# Fitting a two-helix minibinder to an anti-sigma factor antagonist

How can one small protein cover hydrophobic side chains, pair with exposed backbone and complement acidic loops all at once? This site on an anti-sigma factor antagonist from Balneolales poses that problem to a 63-residue minibinder. All structures and binding effects described here come from computational prediction, not experiment.

Target sequence: MKLDLQQNEDYALLTPHASKLDSTVAPDLKSNIILLGNTFDTGGLIINLENVEFADSSGLSALLLAFRMYRDSGRTLVLCCLQERVQKLLDISQLTNSFIIKERLDEAIEVFTAYESDDDEDADDDDDF

Starting binder: SLSPEAQKKIKNLSKYYKELKDFKLEQMAKNKDDPEKYKKYAKFYRRNKRFFLRELKKILESQ

In silico complex, binder last:
């Protein structure tokens, strides 16, 4: 499947181009998630679902793989730009509250850069509580 | 008064935060003799804490 991969020190960003996350693309998506997670030691992963109009249980299993893989290594997973049918799949599957979901990409990026506020930047090494 | 939906979101968010936090604290302890790895996980720990607090605030404000 075609997809975009970007990364910096704070996060990796994966943007699938497929309009359907189904059994025809889920294995390839999983392989890219594994590659990113094992290749780049970032604070987490953003999966930008802006092109995805539909997902089934195979597509959902790929998203759950990303969630578990990043969680198990202490890294954050964020999903963003969900279209209605994908959001409904998560709702029906009772997973909406298990994922961190943002409407826009800039909001998802903010998850990894939000502590650049003045008070938190000054306390980088001393911020134990 | 929190709605049942907000309570569920906070519960799931808190569980997720605790799991991510515990891993980072474990890595910091494991790597106390490796300053670069220690600083990396300490940085991720502070980002994770800030993220959690911001998400919690948003949930409470969306009531």
């Amino acid at each position: 499947m075609k997809l975009d991969l970007q990364q910096n020190e704070d996060y990796a960003l994966l943007t699938p181009h497929a309009s359907k996350l189904d059994s025809t693309v889920a294995p390839d998506l999983k392989s890219n998630i594994i590659l990113l997670g094992n290749t780049f030691d970032t604070g987490g992963l953003i999966i930008n679902l802006e092109n995805v109009e539909f997902a089934d249980s195979s597509g959902l299993s790929a998203l759950l793989l990303a969630f578990r893989m990043y969680r198990d290594s202490g890294r954050t997973l964020v999903l963003c730009c969900l279209q209605e049918r994908v959001q409904k799949l998560l709702d029906i599957s009772q997973l909406t509250n298990s994922f961190i979901i943002k409407e826009r990409l800039d909001e998802a990026i903010e998850v990894f850069t939000a502590y650049e506020s003045d008070d938190d930047e000054d306390a980088d090494d001393d911020d134990d509580f | 008064s929190l709605s049942p939906e907000a309570q569920k979101k906070i519960k799931n968010l808190s569980k997720y935060y605790k799991e991510l936090k515990d891993f980072k604290l474990e890595q910091m302890a494991k790597n106390k003799d490796d300053p670069e790895k220690y600083k990396k996980y300490a940085k991720f720990y502070r980002r994770n804490k800030r993220f959690f607090l911001r998400e919690l605030k948003k949930i409470l404000e969306s009531q």

Each variant is made from, and compared with, the best design so far, called the reference. Target residues are labelled as such; all other residues, and all mutations, belong to the binder.

## Where the helices meet the target

What does K8A/E19A/F44W do to the starting design?

Result: Predicted affinity falls. K8 and E19 only graze target N97 and R71, respectively, while F44 rests on target loop residues T42 and G43. The variant cannot be placed reliably on the target, so its contacts are unknown and no single mutation can be blamed.

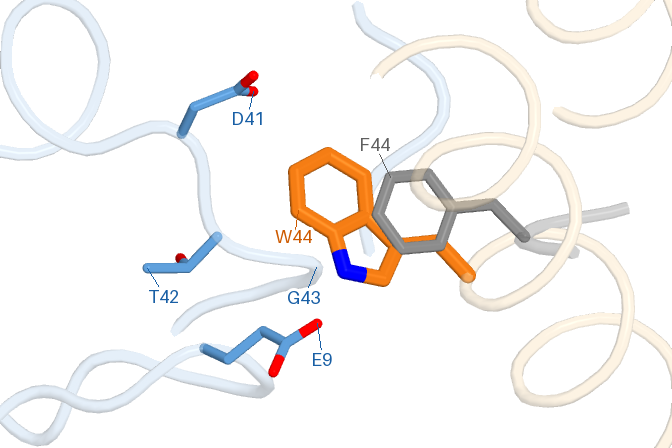
F44W beside target E9, D41, T42 and G43, with the old side chain gray, the new one orange and target residues blue. Dashes in these pictures mark polar contacts in a single prediction; some don't hold up in repeat predictions, and the text doesn't count them.

How does L13Y fare on helix 1?

Result: It underperforms in silico, with no dependable bound structure. L13 lightly touches target I100, and a larger, more polar ring may fit poorly there.

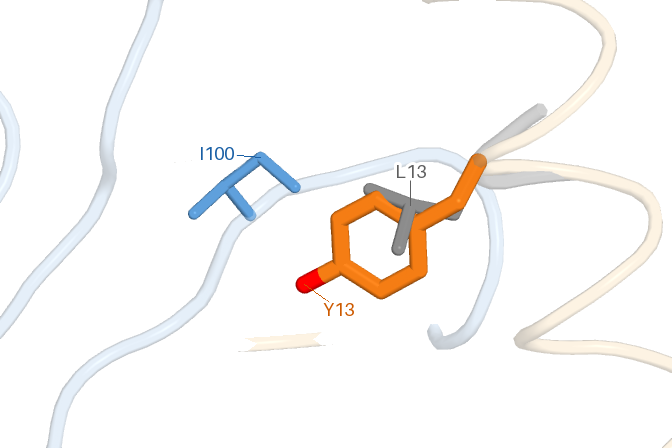
L13Y near target I100, overlaid on the reference pose.

What follows from F44W/R47N/R54N on helix 2?

Result: Predicted affinity falls sharply, and the binding mode is uncertain. In the reference, R47 forms a salt bridge with target D10 and lies against target Y115, while R54 meets target A114. Neutral asparagine cannot keep that bridge, which may contribute.

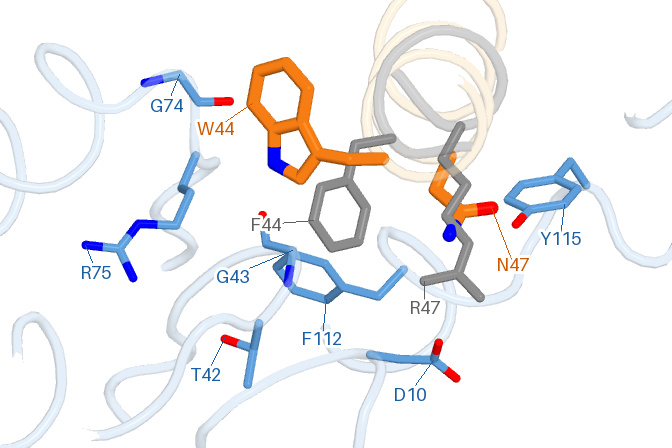
F44W and R47N near target D10, T42, G43 and Y115, overlaid on the reference pose.

How does K9H/F23N/R46N compare?

Result: It is a much poorer predicted binder, without a clear placement. Beforehand, K9 brushes target N97, F23 covers target D72, S73 and G74, and R46 meets target D124. Losing the broad face of F23 is one possible cost.

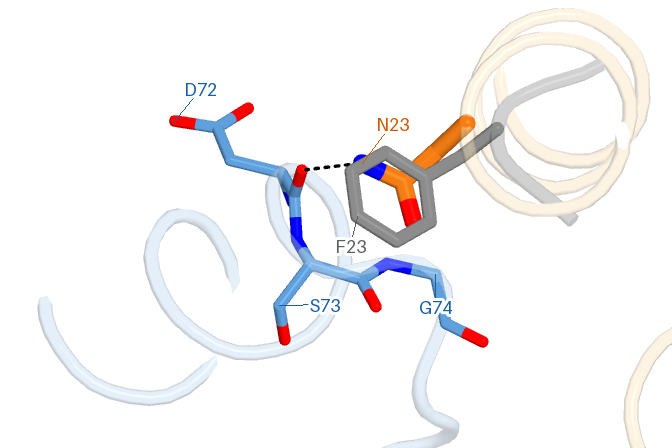
F23N beside target D72, S73 and G74.

What happens with F44E/R46I/R47Q?

Result: The predicted effect is strongly negative, and the new contacts are unresolved. The ring over target T42 and G43 becomes an acid, while the arginines facing target D124 and D10 disappear. This charge shift plausibly suits the acidic loops badly.

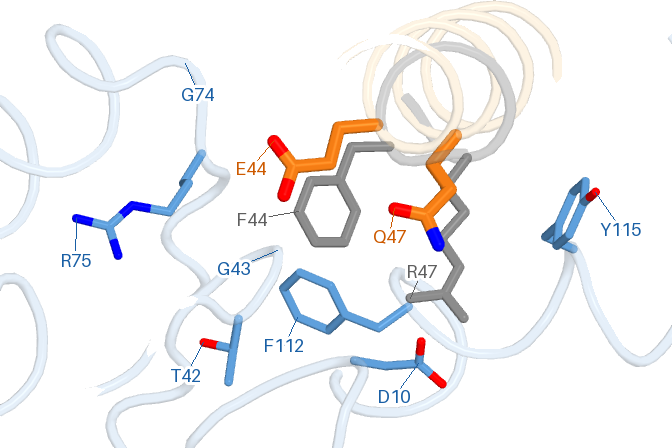
R47Q and F44E near target D10, T42, G43 and Y115.

And with K24R/R47A/N48D?

Result: The variant underperforms heavily in silico and has no settled position. In the reference, K24 hydrogen-bonds to the backbone of target G74, and N48 grazes target T76. Losing the R47 salt bridge or burying an aspartate could each be costly.

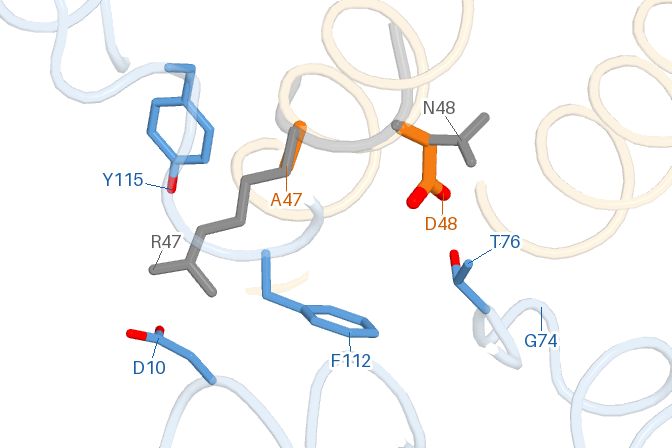
R47A and N48D near target D10, T76 and Y115, overlaid on the reference pose.

## Binder Y16 and the target's loops

What is the effect of K9S/Y16Q/F51K?

Result: Predicted affinity falls steeply, leaving no trustworthy complex. Y16 normally sits among target F67, R71, T76 and I100 and hydrogen-bonds to the backbone of target L77. F51 covers target I100 and V111. Polar replacements probably match these largely nonpolar surfaces poorly.

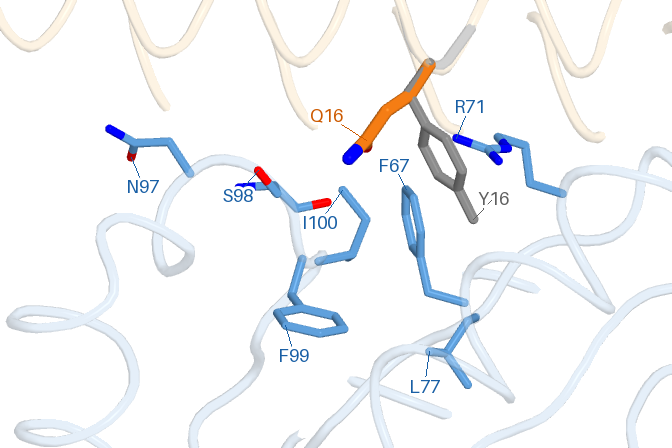
Y16Q near target F67, R71, L77 and I100, overlaid on the reference pose.

How does K9R/Y16F/F44I perform?

Result: It is a far poorer predicted binder, of uncertain orientation. Phenylalanine keeps the ring of Y16 but lacks a hydroxyl to offer target L77. That may matter, although the accompanying mutations prevent a clean test.

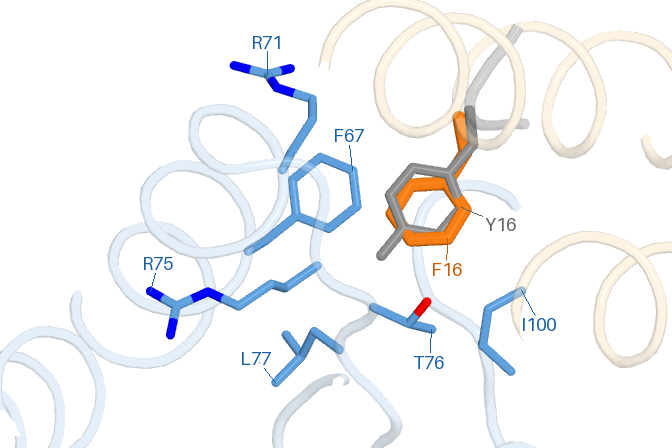
Y16F near target F67, R71 and L77, overlaid on the reference pose.

What does K43Y do alone?

Result: The predicted effect is negative, with no reliable geometry. K43 only skims target E9 and D10, but its positive charge may still attract these acids from a distance.

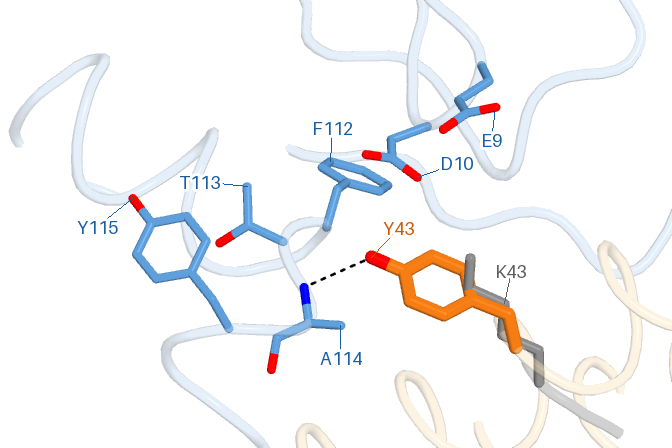
K43Y near target E9, D10 and Y115.

Where does Y16S/E19D/R47A lead?

Result: Predicted affinity falls a long way, and the interface is undefined. Small side chains replace both the ring against target F67 and the charge paired with target D10, while the acid near target R71 shortens. Their effects cannot be separated.

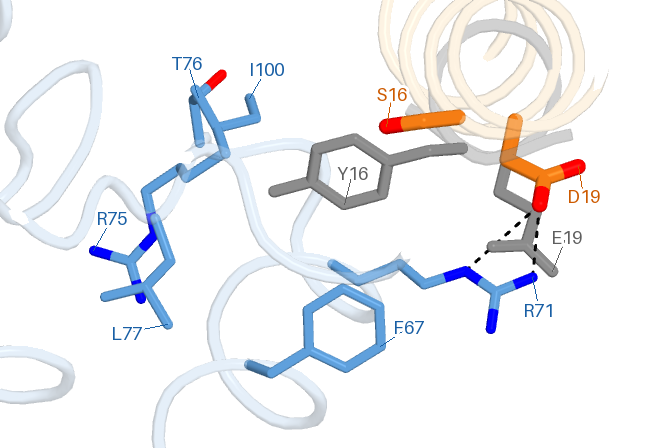
Y16S and E19D beside target F67, R71 and L77.

What about F23L/R46Q/E55P?

Result: It greatly underperforms in silico, without a credible bound arrangement. The mutations alter side chains facing target D72–G74 and D124 and remove the E55 salt bridge to target K102. Proline, lacking a backbone NH, may also disrupt helix 2.

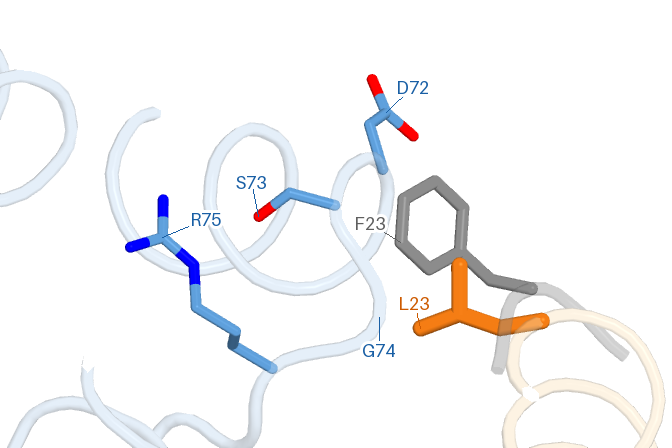
F23L near target D72, S73 and G74, overlaid on the reference pose.

## Target N97 and the hydrophobic patch

How does K8A/N12A/L53K fare?

Result: Predicted affinity rises sharply, and this variant replaces the starting design as the reference. A8 still grazes target N97, and A12 rests against it without the backbone hydrogen bond that N12 makes. Unlike L53, K53 just reaches target F129.

Elsewhere, S14 and Y17 gain contact with target F129, and K49 forms a salt bridge with target D125. Alanine may stabilize helix 1, and lysine may suit the target's acidic tail, but no mutation is tested alone.

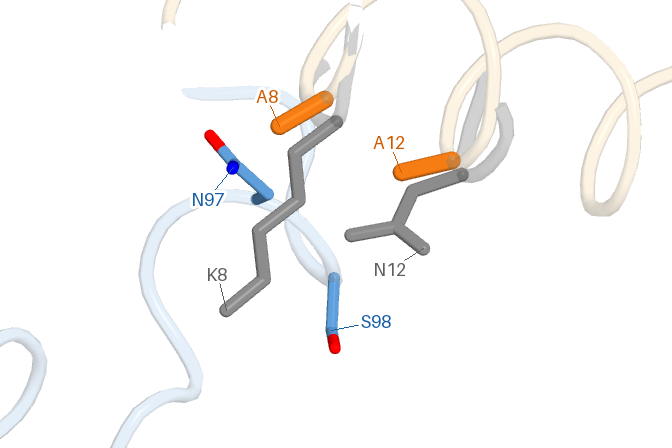
N12A and K8A beside target N97 and S98.

What does F51I do to this reference?

Result: The predicted effect is strongly negative. Position 51 shifts from target I100 and V111 to target V111 and F112. Y16 loses its packing against target T76 and I100, and S14 leaves target F129. New hydrogen bonds to the target backbone and an E19 salt bridge with target R71 apparently fail to compensate.

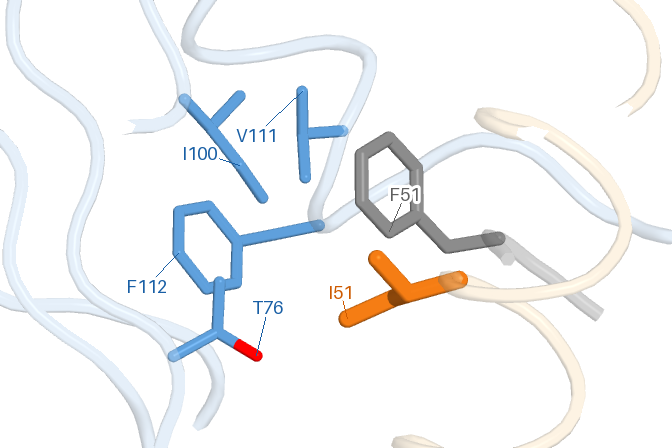
F51I among target T76, I100, V111 and F112.

How does E19Q/N48T/F51W compare?

Result: It is a much poorer predicted binder and cannot be positioned with confidence. In the reference, E19 leans on target R71 and N48 hydrogen-bonds to target T76. Threonine may not reach that partner, and tryptophan may crowd target I100 and V111.

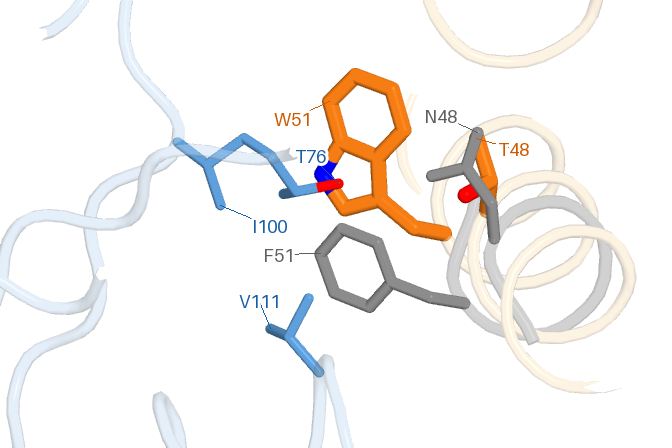
F51W and N48T beside target T76, I100 and V111.

## Along helix 2

What does F44W do by itself?

Result: Predicted affinity rises, making this the reference. W44 keeps the contacts with target T42 and G43 and extends to target D41, although the K49 bridge to target D125 is lost. The larger ring probably covers the loop better. Its earlier, unfavorable appearances involve other mutations and a different background.

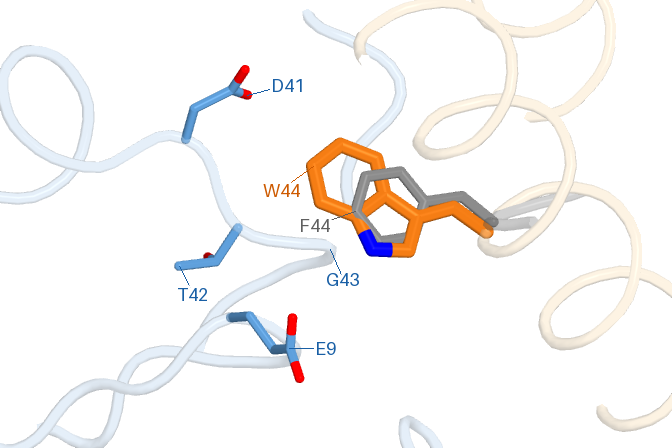
F44W against target D41, T42 and G43.

What comes of R47D/R50K/K53N?

Result: Predicted affinity falls markedly, and no clear complex emerges. In the reference, R47 pairs with target D10 and hydrogen-bonds to the backbone of target F112, while R50 pairs with target D125. An aspartate facing target D10 may be repelled, though the other mutations could also contribute.

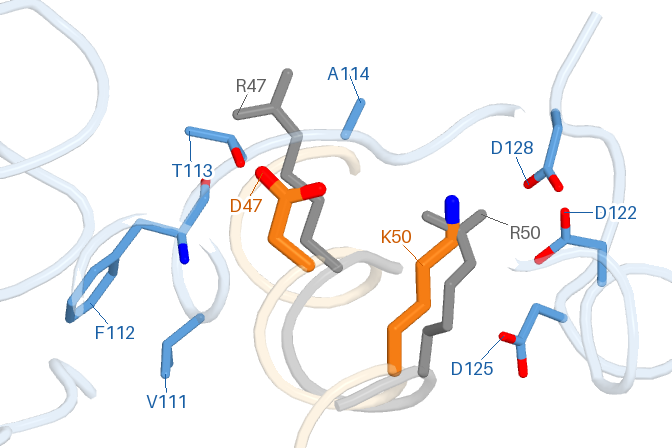
R50K and R47D near target F112, D122 and D125, overlaid on the reference pose.

How does K53G perform?

Result: It underperforms severely in silico, with its placement unresolved. K53 has no persistent target partner in the reference, so contacts do not explain this. Glycine may loosen the helix, or the lost charge may matter.

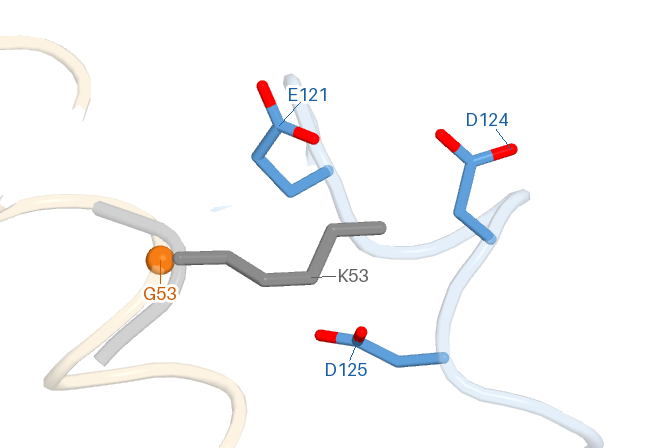
K53G near target E121, D124 and D125, overlaid on the reference pose.

What happens with K24N/F51I/R54N?

Result: It is a better predicted binder and becomes the reference. N24 keeps the backbone hydrogen bond to target G74 and adds packing there. Position 51 exchanges target I100 and K102 for target T76 and F112, retaining target V111. Position 54 grazes target A114 instead of E110.

Y16 again loses target T76 and I100 while bonding to the backbone of target R75, and L20 also leaves target T76. This time, however, L13 settles against target I100 and Y17 hydrogen-bonds to target T76. That repacking may explain why isoleucine is tolerated here, but no single mutation can take the credit.

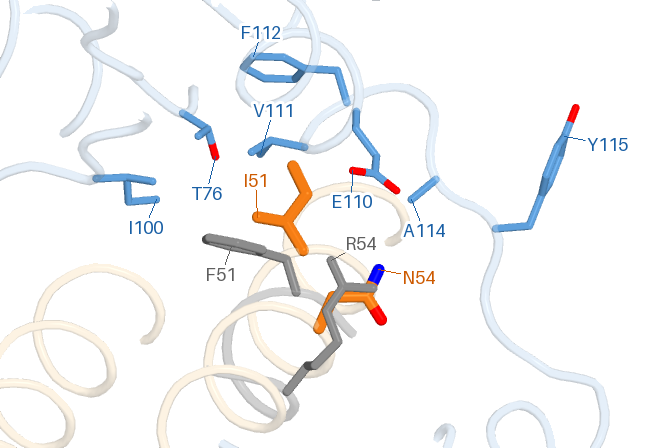
F51I and R54N near target T76, V111, F112 and A114.

## The whole interface

The best design carries K8A/N12A/K24N/F44W/F51I/L53K/R54N. It is a far better predicted binder than the start, with a confidently modelled interface.

Final binder: SLSPEAQAKIKALSKYYKELKDFNLEQMAKNKDDPEKYKKYAKWYRRNKRIFKNELKKILESQ

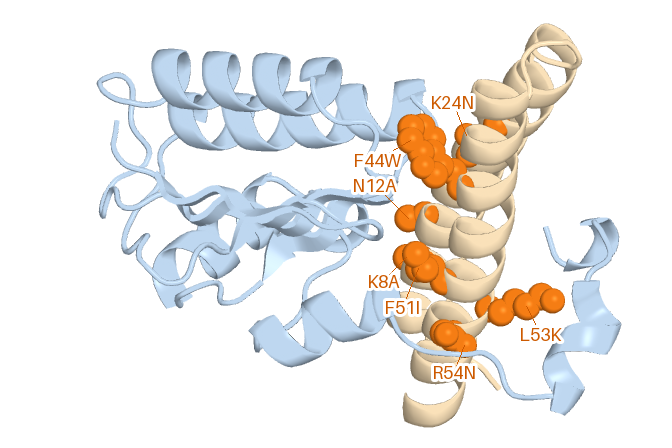
The final complex, with the target pale blue, the binder pale orange and side chains that differ from the start as orange spheres.

What does this target want from a binder? On helix 1, the predictions favor keeping Y16, whose ring meets target F67 and R71 and whose hydroxyl can bond to exposed backbone. Nonpolar L20 and F23 cover the stretch around target G74, with a hydrogen-bonding side chain at 24.

On helix 2, they favor a broad aromatic at 44 over target D41–G43 and a hydrophobic residue at 51 against target V111, its best shape depending on the surrounding sequence. Complementary charges border this packing: K40, R47, K53 and E55 pair with target D41, D10, D128 and K102, respectively.

The predictions argue against tyrosine at 13 or 43 and glycine at 53. With less certainty, since the mutations come in groups, they also discourage replacing Y16, F23 or R47, adding acids opposite the acidic loops, and putting proline in helix 2.